Substitutions in a nanobody designed against a plasmid-related protein

Target, plasmid-related protein: MTMEDTLLQRFGPLLSIAQLASVLHRSPDGLRISLRATNEWSQRINKARLKIGRRVYFRTSQIAKALSDESLY

Starting nanobody, numbered sequentially along its chain, as is the target: DVQLVESGGGLVQPGGSLRLSCAASGFVDLIKIMGWFRQAPGKEREFIGAINTFTGSTYYAVSEKGRFTISRDNSKNTLYLQMNSLRPEDTAVYYCAALAIGGRGGLRPENVNYWGQGTLVTVSS

In silico complex, binder last:
Amino acid sequence: MTMEDTLLQRFGPLLSIAQLASVLHRSPDGLRISLRATNEWSQRINKARLKIGRRVYFRTSQIAKALSDESLY
Amino acid sequence: DVQLVESGGGLVQPGGSLRLSCAASGFVDLIKIMGWFRQAPGKEREFIGAINTFTGSTYYAVSEKGRFTISRDNSKNTLYLQMNSLRPEDTAVYYCAALAIGGRGGLRPENVNYWGQGTLVTVSS
Repeated sequence: MTMEDTLLQRFGPLLSIAQLASVLHRSPDGLRISLRATNEWSQRINKARLKIGRRVYFRTSQIAKALSDESLY
Repeated sequence: DVQLVESGGGLVQPGGSLRLSCAASGFVDLIKIMGWFRQAPGKEREFIGAINTFTGSTYYAVSEKGRFTISRDNSKNTLYLQMNSLRPEDTAVYYCAALAIGGRGGLRPENVNYWGQGTLVTVSS
């Protein structure tokens, strides 16, 4: 089962900030701070960002893509 | 969170074989890389190899090529290390390690999110 399938099955098509923080092994506040940075990692994660009214979500499929390219060692 | 428990260590004669296990529990579906390290007395923790839990791709330290095999049983969330042709210099505490989906970099000691307690392997006549 792919990372995308795992995340979709567990969380559905959208992640709240709290859910994304859990996925990233971070606190929600730590994540908010990280996402304000202007580095490549934060830019990749923020591409998944979607604002619906006052609430911020992240598209699960785009998060899976952003996280899939890391090397083993 | 994730807990890792190693087992299977013990005393084995030179030339022998041993299979180590690492049982993972908790939020294990959020782990992307698992692997093995070892630490001999007075030495730094040494990387052995790693596996991507989603693709099954493996990577081994050059020095371990051919003698050690990493595998994983997804249904049991258990990582294995098959060690063959054991030598006295393989005597060490063997540690299971895991890197979460959101962890940066590869499976290096400074990036590891979860460590097991270790299992002792002694290779001696």

Every structure and outcome here is predicted by computation, and none is measured.

1. The mutant Ile101→Trp/Asn113→Ser, in the nanobody's CDR3, ranks lower than the starting design. Originally Ile101 lies against target Met3 and Leu67, and Asn113 against target His25, but the mutant cannot be placed reliably on the target. The indole may be too bulky or the serine too short; their effects cannot be separated. The starting design remains the current lead.

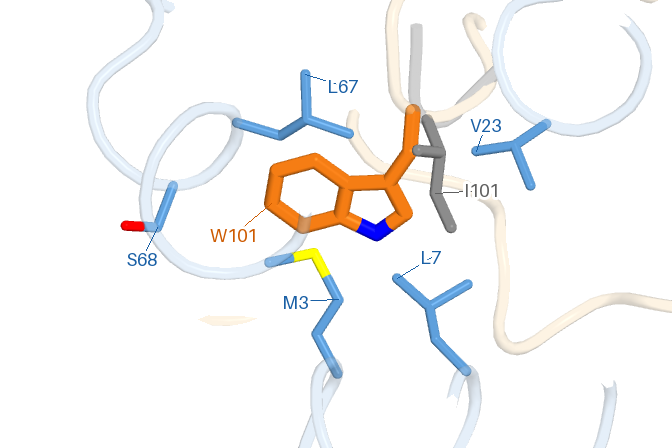
Ile101→Trp near target Met3, Leu7 and Leu67, with the old side chain gray, the new one orange and target residues blue. In every panel, a dashed line is a polar contact in that particular model; the text counts only contacts that most of the models share.

2. Predicted binding is reduced by Gly102→Asn/Leu107→Val, also in CDR3. In the current lead, Gly102 grazes target Val23 and Leu24, while Leu107 shares a hydrogen bond with target Leu72, backbone to backbone. No dependable complex emerges for the mutant, so crowding by the added asparagine side chain is only a possibility.

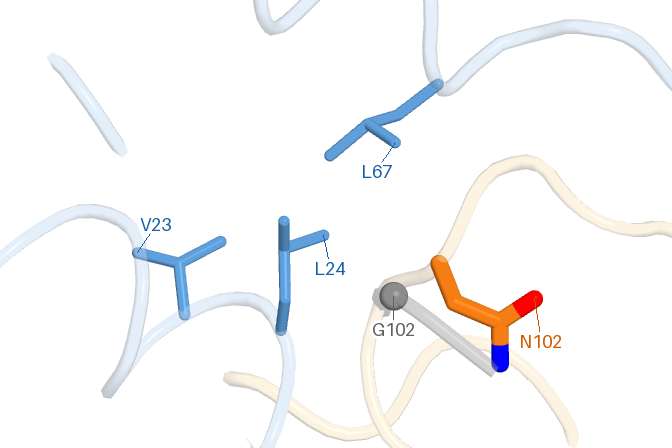
Gly102→Asn beside target Val23, Leu24 and Leu67.

3. Leu30→Trp in CDR1 is disfavored by the calculation. The leucine makes a hydrophobic contact with Phe11, on a target helix. Tryptophan could in principle suit such a neighbor, but the mutant's binding mode is uncertain and offers no contacts to explain the result.

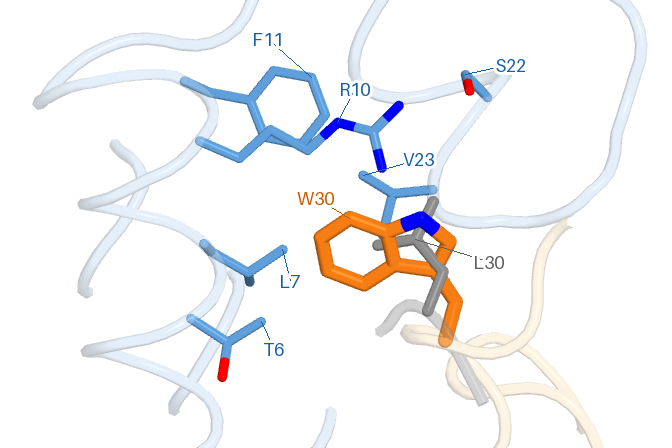
Leu30→Trp with target Thr6, Leu7, Arg10, Phe11 and Val23.

4. With Lys32→His/Tyr59→Val, in CDR1 and CDR2 respectively, predicted affinity rises. Lys32 has no steady partner, whereas His32 rests against target Met3, whose flexible, nonpolar side chain can suit a ring. Val59 keeps the tyrosine's contact with target Leu72 but gives up Tyr73. In CDR3, Gly105 and Gly106 gain backbone hydrogen bonds to target Glu70, suggesting that the interface settles differently. Neither substitution can be credited alone, and both pass into the current lead.

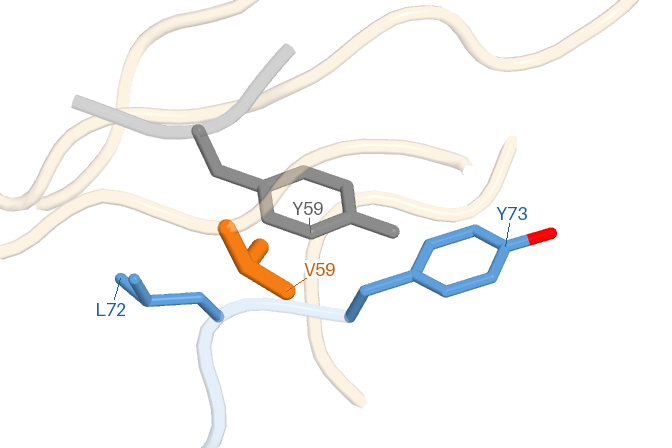
Tyr59→Val next to target Leu72 and Tyr73.

5. Leu107→Ile in CDR3 is predicted to be roughly neutral. Both residues make the same backbone-to-backbone hydrogen bond with target Leu72, which plausibly explains why a side chain of equal size but different branching is tolerated. The current lead keeps leucine.

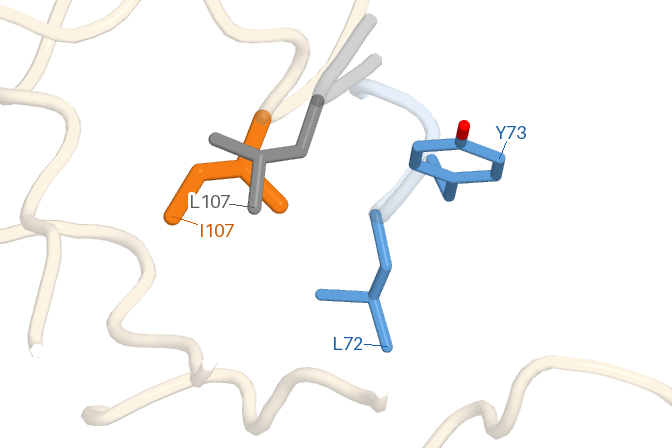
Leu107→Ile alongside target Leu72 and Tyr73.

6. The CDR1 substitution Leu30→Ile ranks lower. In the current lead, Leu30 leans on target Arg10; isoleucine only brushes target Ser22 and Val23, and nanobody Ala100 loses its contact with target His25. Branching close to the backbone may keep this side chain from reaching along the target helix.

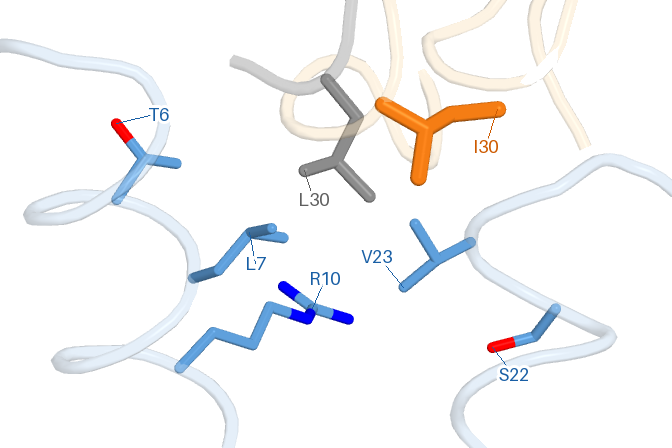
Leu30→Ile near target Arg10, Ser22 and Val23.

7. Predicted affinity falls with Arg104→Phe in CDR3. The arginine sits near the like charge of target Arg26, but also lies against target Trp41. Phenylalanine removes the potential repulsion, yet leaves Trp41 for target Glu70, whose acidic side chain is probably a poor partner for a nonpolar ring.

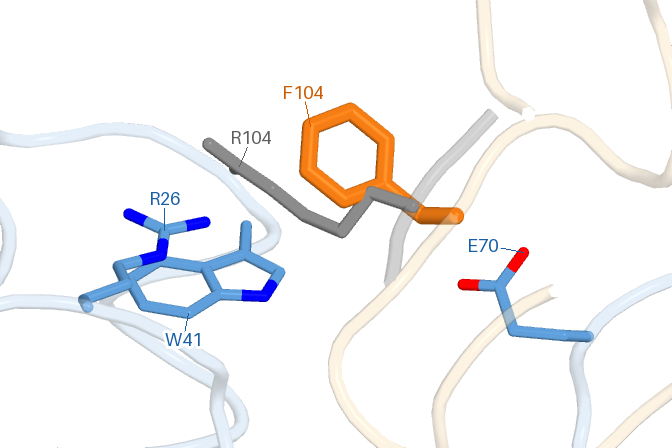
Arg104→Phe with target Arg26, Trp41 and Glu70.

8. Gly105→His in CDR3 is predicted to be deleterious. The backbone hydrogen bonds from nanobody positions 105 and 106 to target Glu70 disappear, and the histidine merely skims target Tyr73. A regained contact between nanobody Leu30 and target Phe11 does not compensate. Glycine may permit a loop shape that histidine cannot readily adopt.

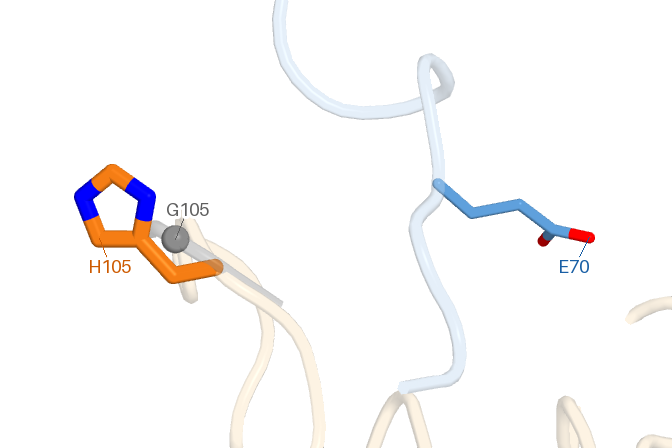
Gly105→His beside target Glu70.

9. The calculation disfavors Arg104→Leu in CDR3. Leucine preserves the contact with target Trp41 and removes the charge near target Arg26, but nanobody Gly106 loses its hydrogen bond to target Glu70. Together with mutant 7, this suggests that arginine's long, polar-tipped side chain supports the loop's placement well enough to outweigh any repulsion.

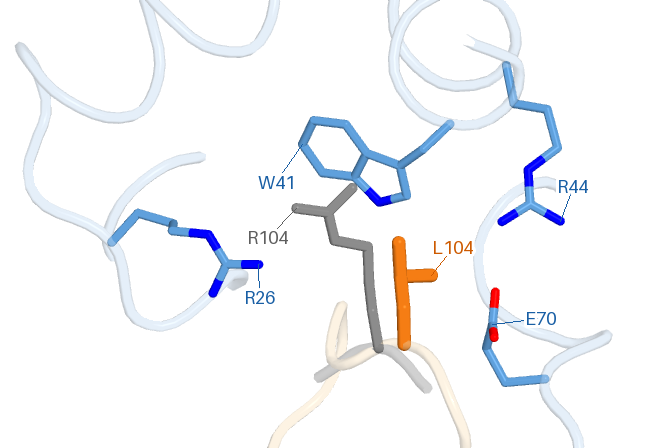
Arg104→Leu among target Arg26, Trp41, Arg44 and Glu70.

10. Ser57→Arg/Gly106→Ala, spanning CDR2 and CDR3, ranks far lower. In the current lead, Ser57 has only glancing contact with target Leu72, and Gly106 makes a backbone hydrogen bond to target Glu70. The mutant has no well-defined bound arrangement. An added methyl group could distort the loop, or a large cation could fit poorly beside the target leucine.

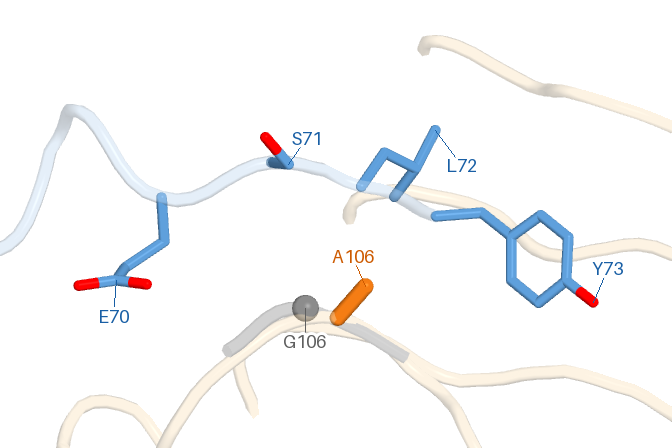
Gly106→Ala near target Glu70, Ser71, Leu72 and Tyr73.

11. Predicted binding is greatly reduced for Asn52→Val/Ile101→Leu. Before the change, Asn52 in CDR2 touches target Leu72, and Ile101 in CDR3 bridges target Met3 and Leu67. Both replacements seem chemically suited to these nonpolar partners, yet no trustworthy complex results. Shape may matter more than hydrophobicity, although the responsible position is unknown.

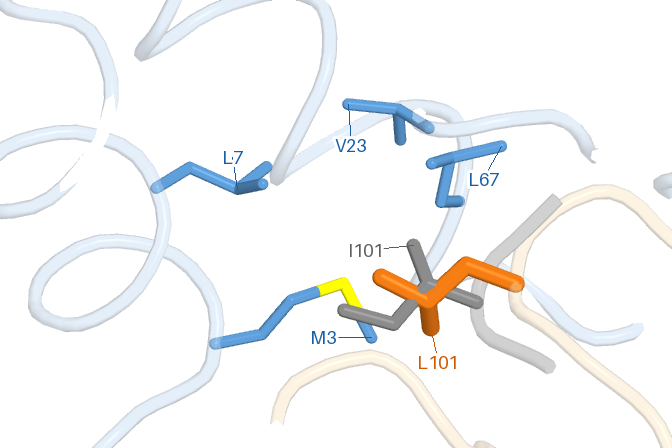
Ile101→Leu with target Met3, Leu7, Val23 and Leu67.

12. The CDR1 and CDR3 pair Leu30→Ile/Gly106→Leu is disfavored by the calculation. Leu30 normally meets target Arg10 and Gly106 bonds to target Glu70, but the mutant's placement is too uncertain to trace either interaction. Since Ile30 alone already ranks lower, the result says little about Leu106.

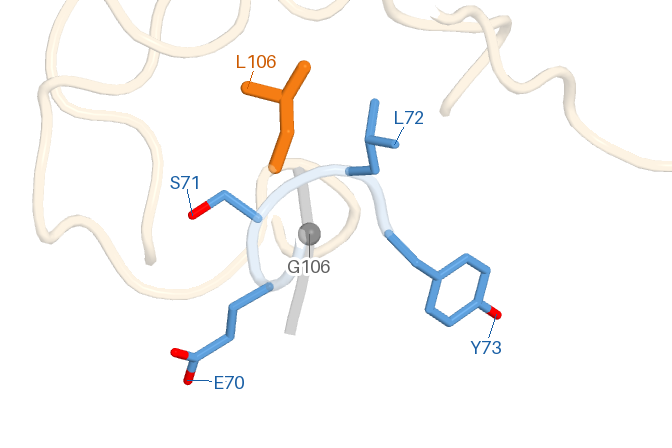
Gly106→Leu alongside target Glu70, Ser71, Leu72 and Tyr73.

13. With Leu30→Ile/Leu107→Val, in the same two loops, predicted affinity falls sharply. The original residues engage target Arg10 and the backbone of target Leu72, respectively; no reliable geometry is found for their replacements. The drop exceeds that of Ile30 alone, implying a further cost from Val107 in this combination. Because isoleucine is tolerated at 107, valine's smaller size is a likelier cause than its branching.

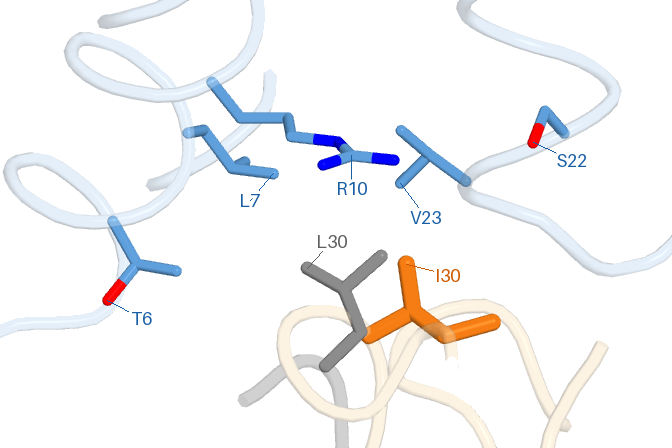
Leu30→Ile with target Thr6, Leu7, Arg10, Ser22 and Val23.

14. Phe54→Tyr/Leu107→Ile is predicted to be deleterious. Tyr54 in CDR2 retains the phenylalanine's contacts with target Thr2 and Met3, and Ile107 in CDR3 retains the bond to target Leu72, but nanobody Gly106 no longer bonds to target Glu70. Ile107 alone is about neutral, so suspicion falls on the added hydroxyl or on the combination. The local contacts do not reveal why.

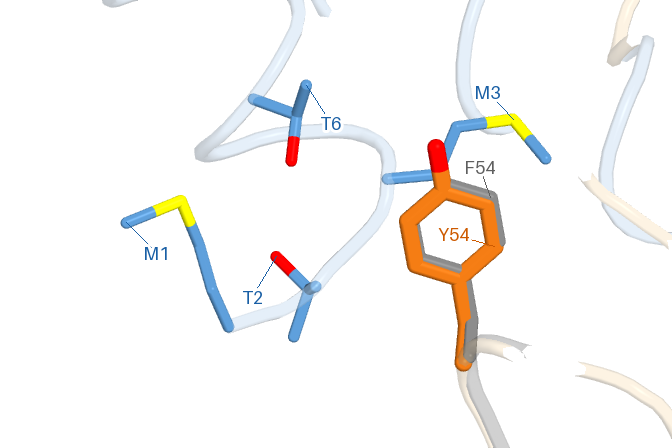
Phe54→Tyr near target Met1, Thr2, Met3 and Thr6.

15. The calculation strongly disfavors Asp29→Phe/Arg104→Ser. In the current lead, Asp29 of CDR1 touches target Thr6 and forms a salt bridge with target Arg10, while Arg104 of CDR3 meets target Trp41. The mutant cannot be positioned with any certainty. Phenylalanine cannot form the salt bridge and serine may not reach the tryptophan, so either could contribute.

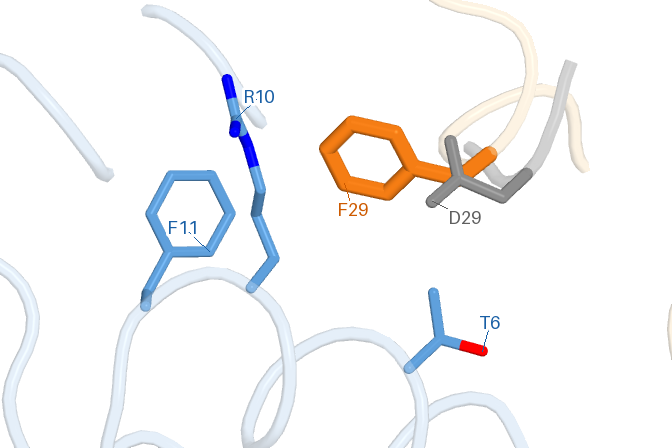
Asp29→Phe beside target Thr6, Arg10 and Phe11.

16. Asn52→Gly in CDR2 reduces predicted binding. Without a side chain, this position scarcely reaches target Leu72, which the asparagine contacts directly. Nanobody Ala100 also loses target His25, and Gly105 and Gly106 lose their hydrogen bonds to target Glu70. Asn52 may therefore help to hold CDR3 in place.

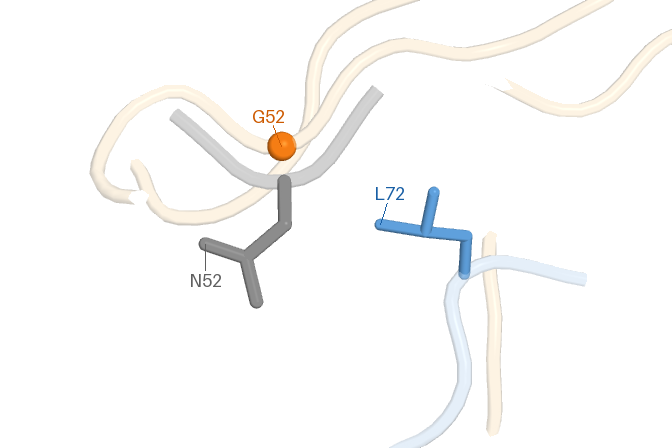
Asn52→Gly next to target Leu72.

17. Leu30→Trp in CDR1, now made alongside His32 and Val59, improves predicted binding. Where leucine rests on target Arg10, the broad indole spreads across target Thr6, Leu7, Arg10, Phe11 and Val23, a helical surface with much nonpolar area to cover. Nanobody Ile101 gains a backbone hydrogen bond to target His25 as Ala100 loses touch with it. Nanobody Asp29 shifts to target Met1, surrendering Thr6 and the Arg10 salt bridge; the wider packing apparently outweighs these losses. The same substitution is disfavored in mutant 3, so its benefit depends on His32, Val59 or both. Trp30 joins the current lead.

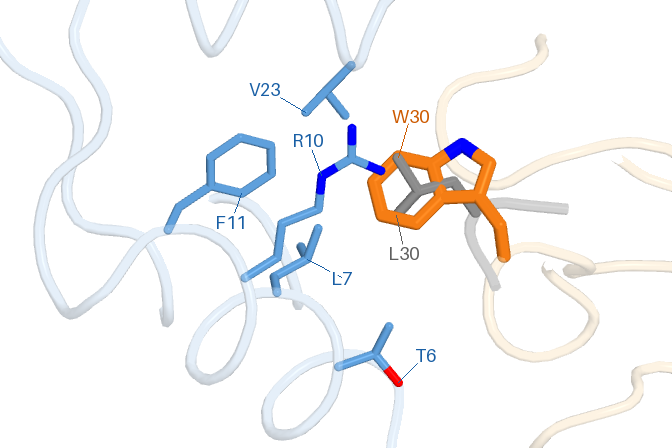
Leu30→Trp among target Thr6, Leu7, Arg10, Phe11 and Val23.

18. The CDR3 mutant Gly102→Val ranks far lower. The glycine lies just within reach of target Val23, Leu24, His25 and Leu67, and the valine mutant yields no credible bound structure. Such light contacts may mark a confined space with little room for a side chain, a reading also consistent with Asn102 in mutant 2.

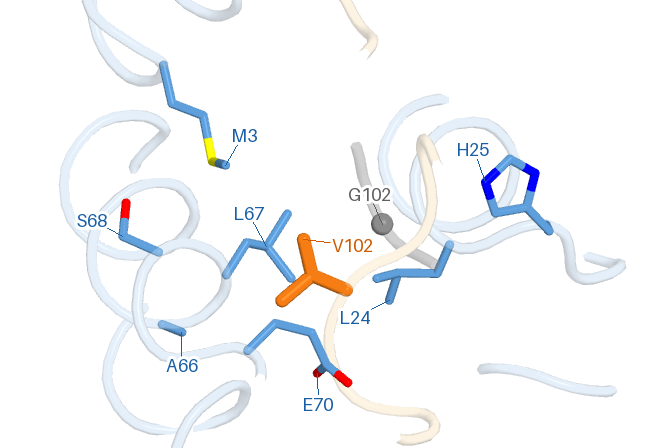
Gly102→Val, laid onto the earlier design's pose, near target Leu24, His25 and Leu67.

19. Asn113→His in CDR3 is predicted to be beneficial. In the current lead the asparagine makes only marginal contact with target His25, whereas histidine settles against it. The imidazole probably offers a broader surface to this target loop residue, and the substitution is kept.

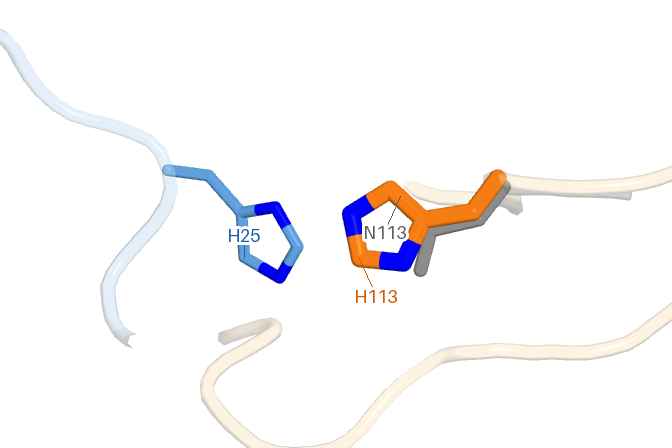
Asn113→His beside target His25.

The best design overall is mutant 19, which carries Leu30→Trp/Lys32→His/Tyr59→Val/Asn113→His. It ranks far higher than the starting design, and its interface is predicted with moderate confidence.

Final nanobody: DVQLVESGGGLVQPGGSLRLSCAASGFVDWIHIMGWFRQAPGKEREFIGAINTFTGSTVYAVSEKGRFTISRDNSKNTLYLQMNSLRPEDTAVYYCAALAIGGRGGLRPENVHYWGQGTLVTVSS

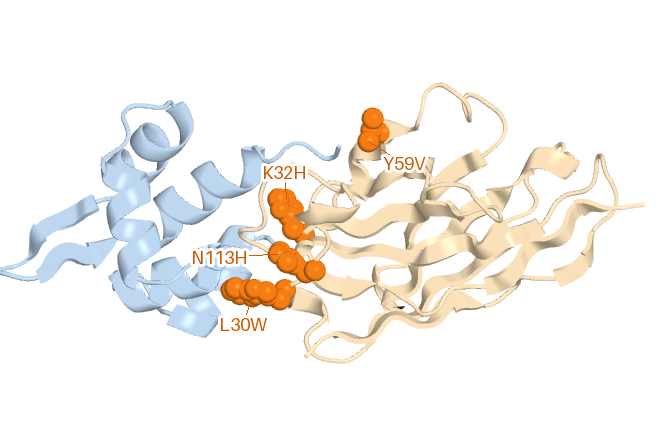
The whole final complex, with the target pale blue, the nanobody pale orange and the side chains that differ from the start as orange spheres.

Against this target, the predictions favor rings and well-fitted nonpolar side chains over the helical surface. Nanobody Trp30 covers the patch around target Leu7, Phe11 and Val23, with Phe27 beside target Arg10, while nanobody His32, Phe54 and Ile101 gather around target Met3. The tryptophan is favored only in the background containing His32 and Val59, so the three are best carried together.

The target's loops call for both packing and backbone hydrogen bonds. Target His25 takes the ring of nanobody His113 and a hydrogen bond from Ile101. Target Leu72 is met by nanobody Ile33 and Val59, and target Tyr73 by Phe47 of the framework and Arg108 of CDR3. Nanobody Gly105 and Gly106 bond to target Glu70, and position 107, where leucine and isoleucine serve about equally, bonds to the backbone of target Leu72.

In the nanobody, the predictions argue against adding bulk at Gly102 or Gly105, removing the Asn52 side chain, placing isoleucine at 30, or making Arg104 hydrophobic merely to relieve a neighboring like charge. Replacements of Asp29, Phe54, Ser57, Ile101 and Gly106, and valine at 107, also warrant caution, though they are disfavored only as members of pairs. Overall, the calculation prefers a binder that widens its side-chain contacts while leaving the glycine-rich stretch of CDR3 intact.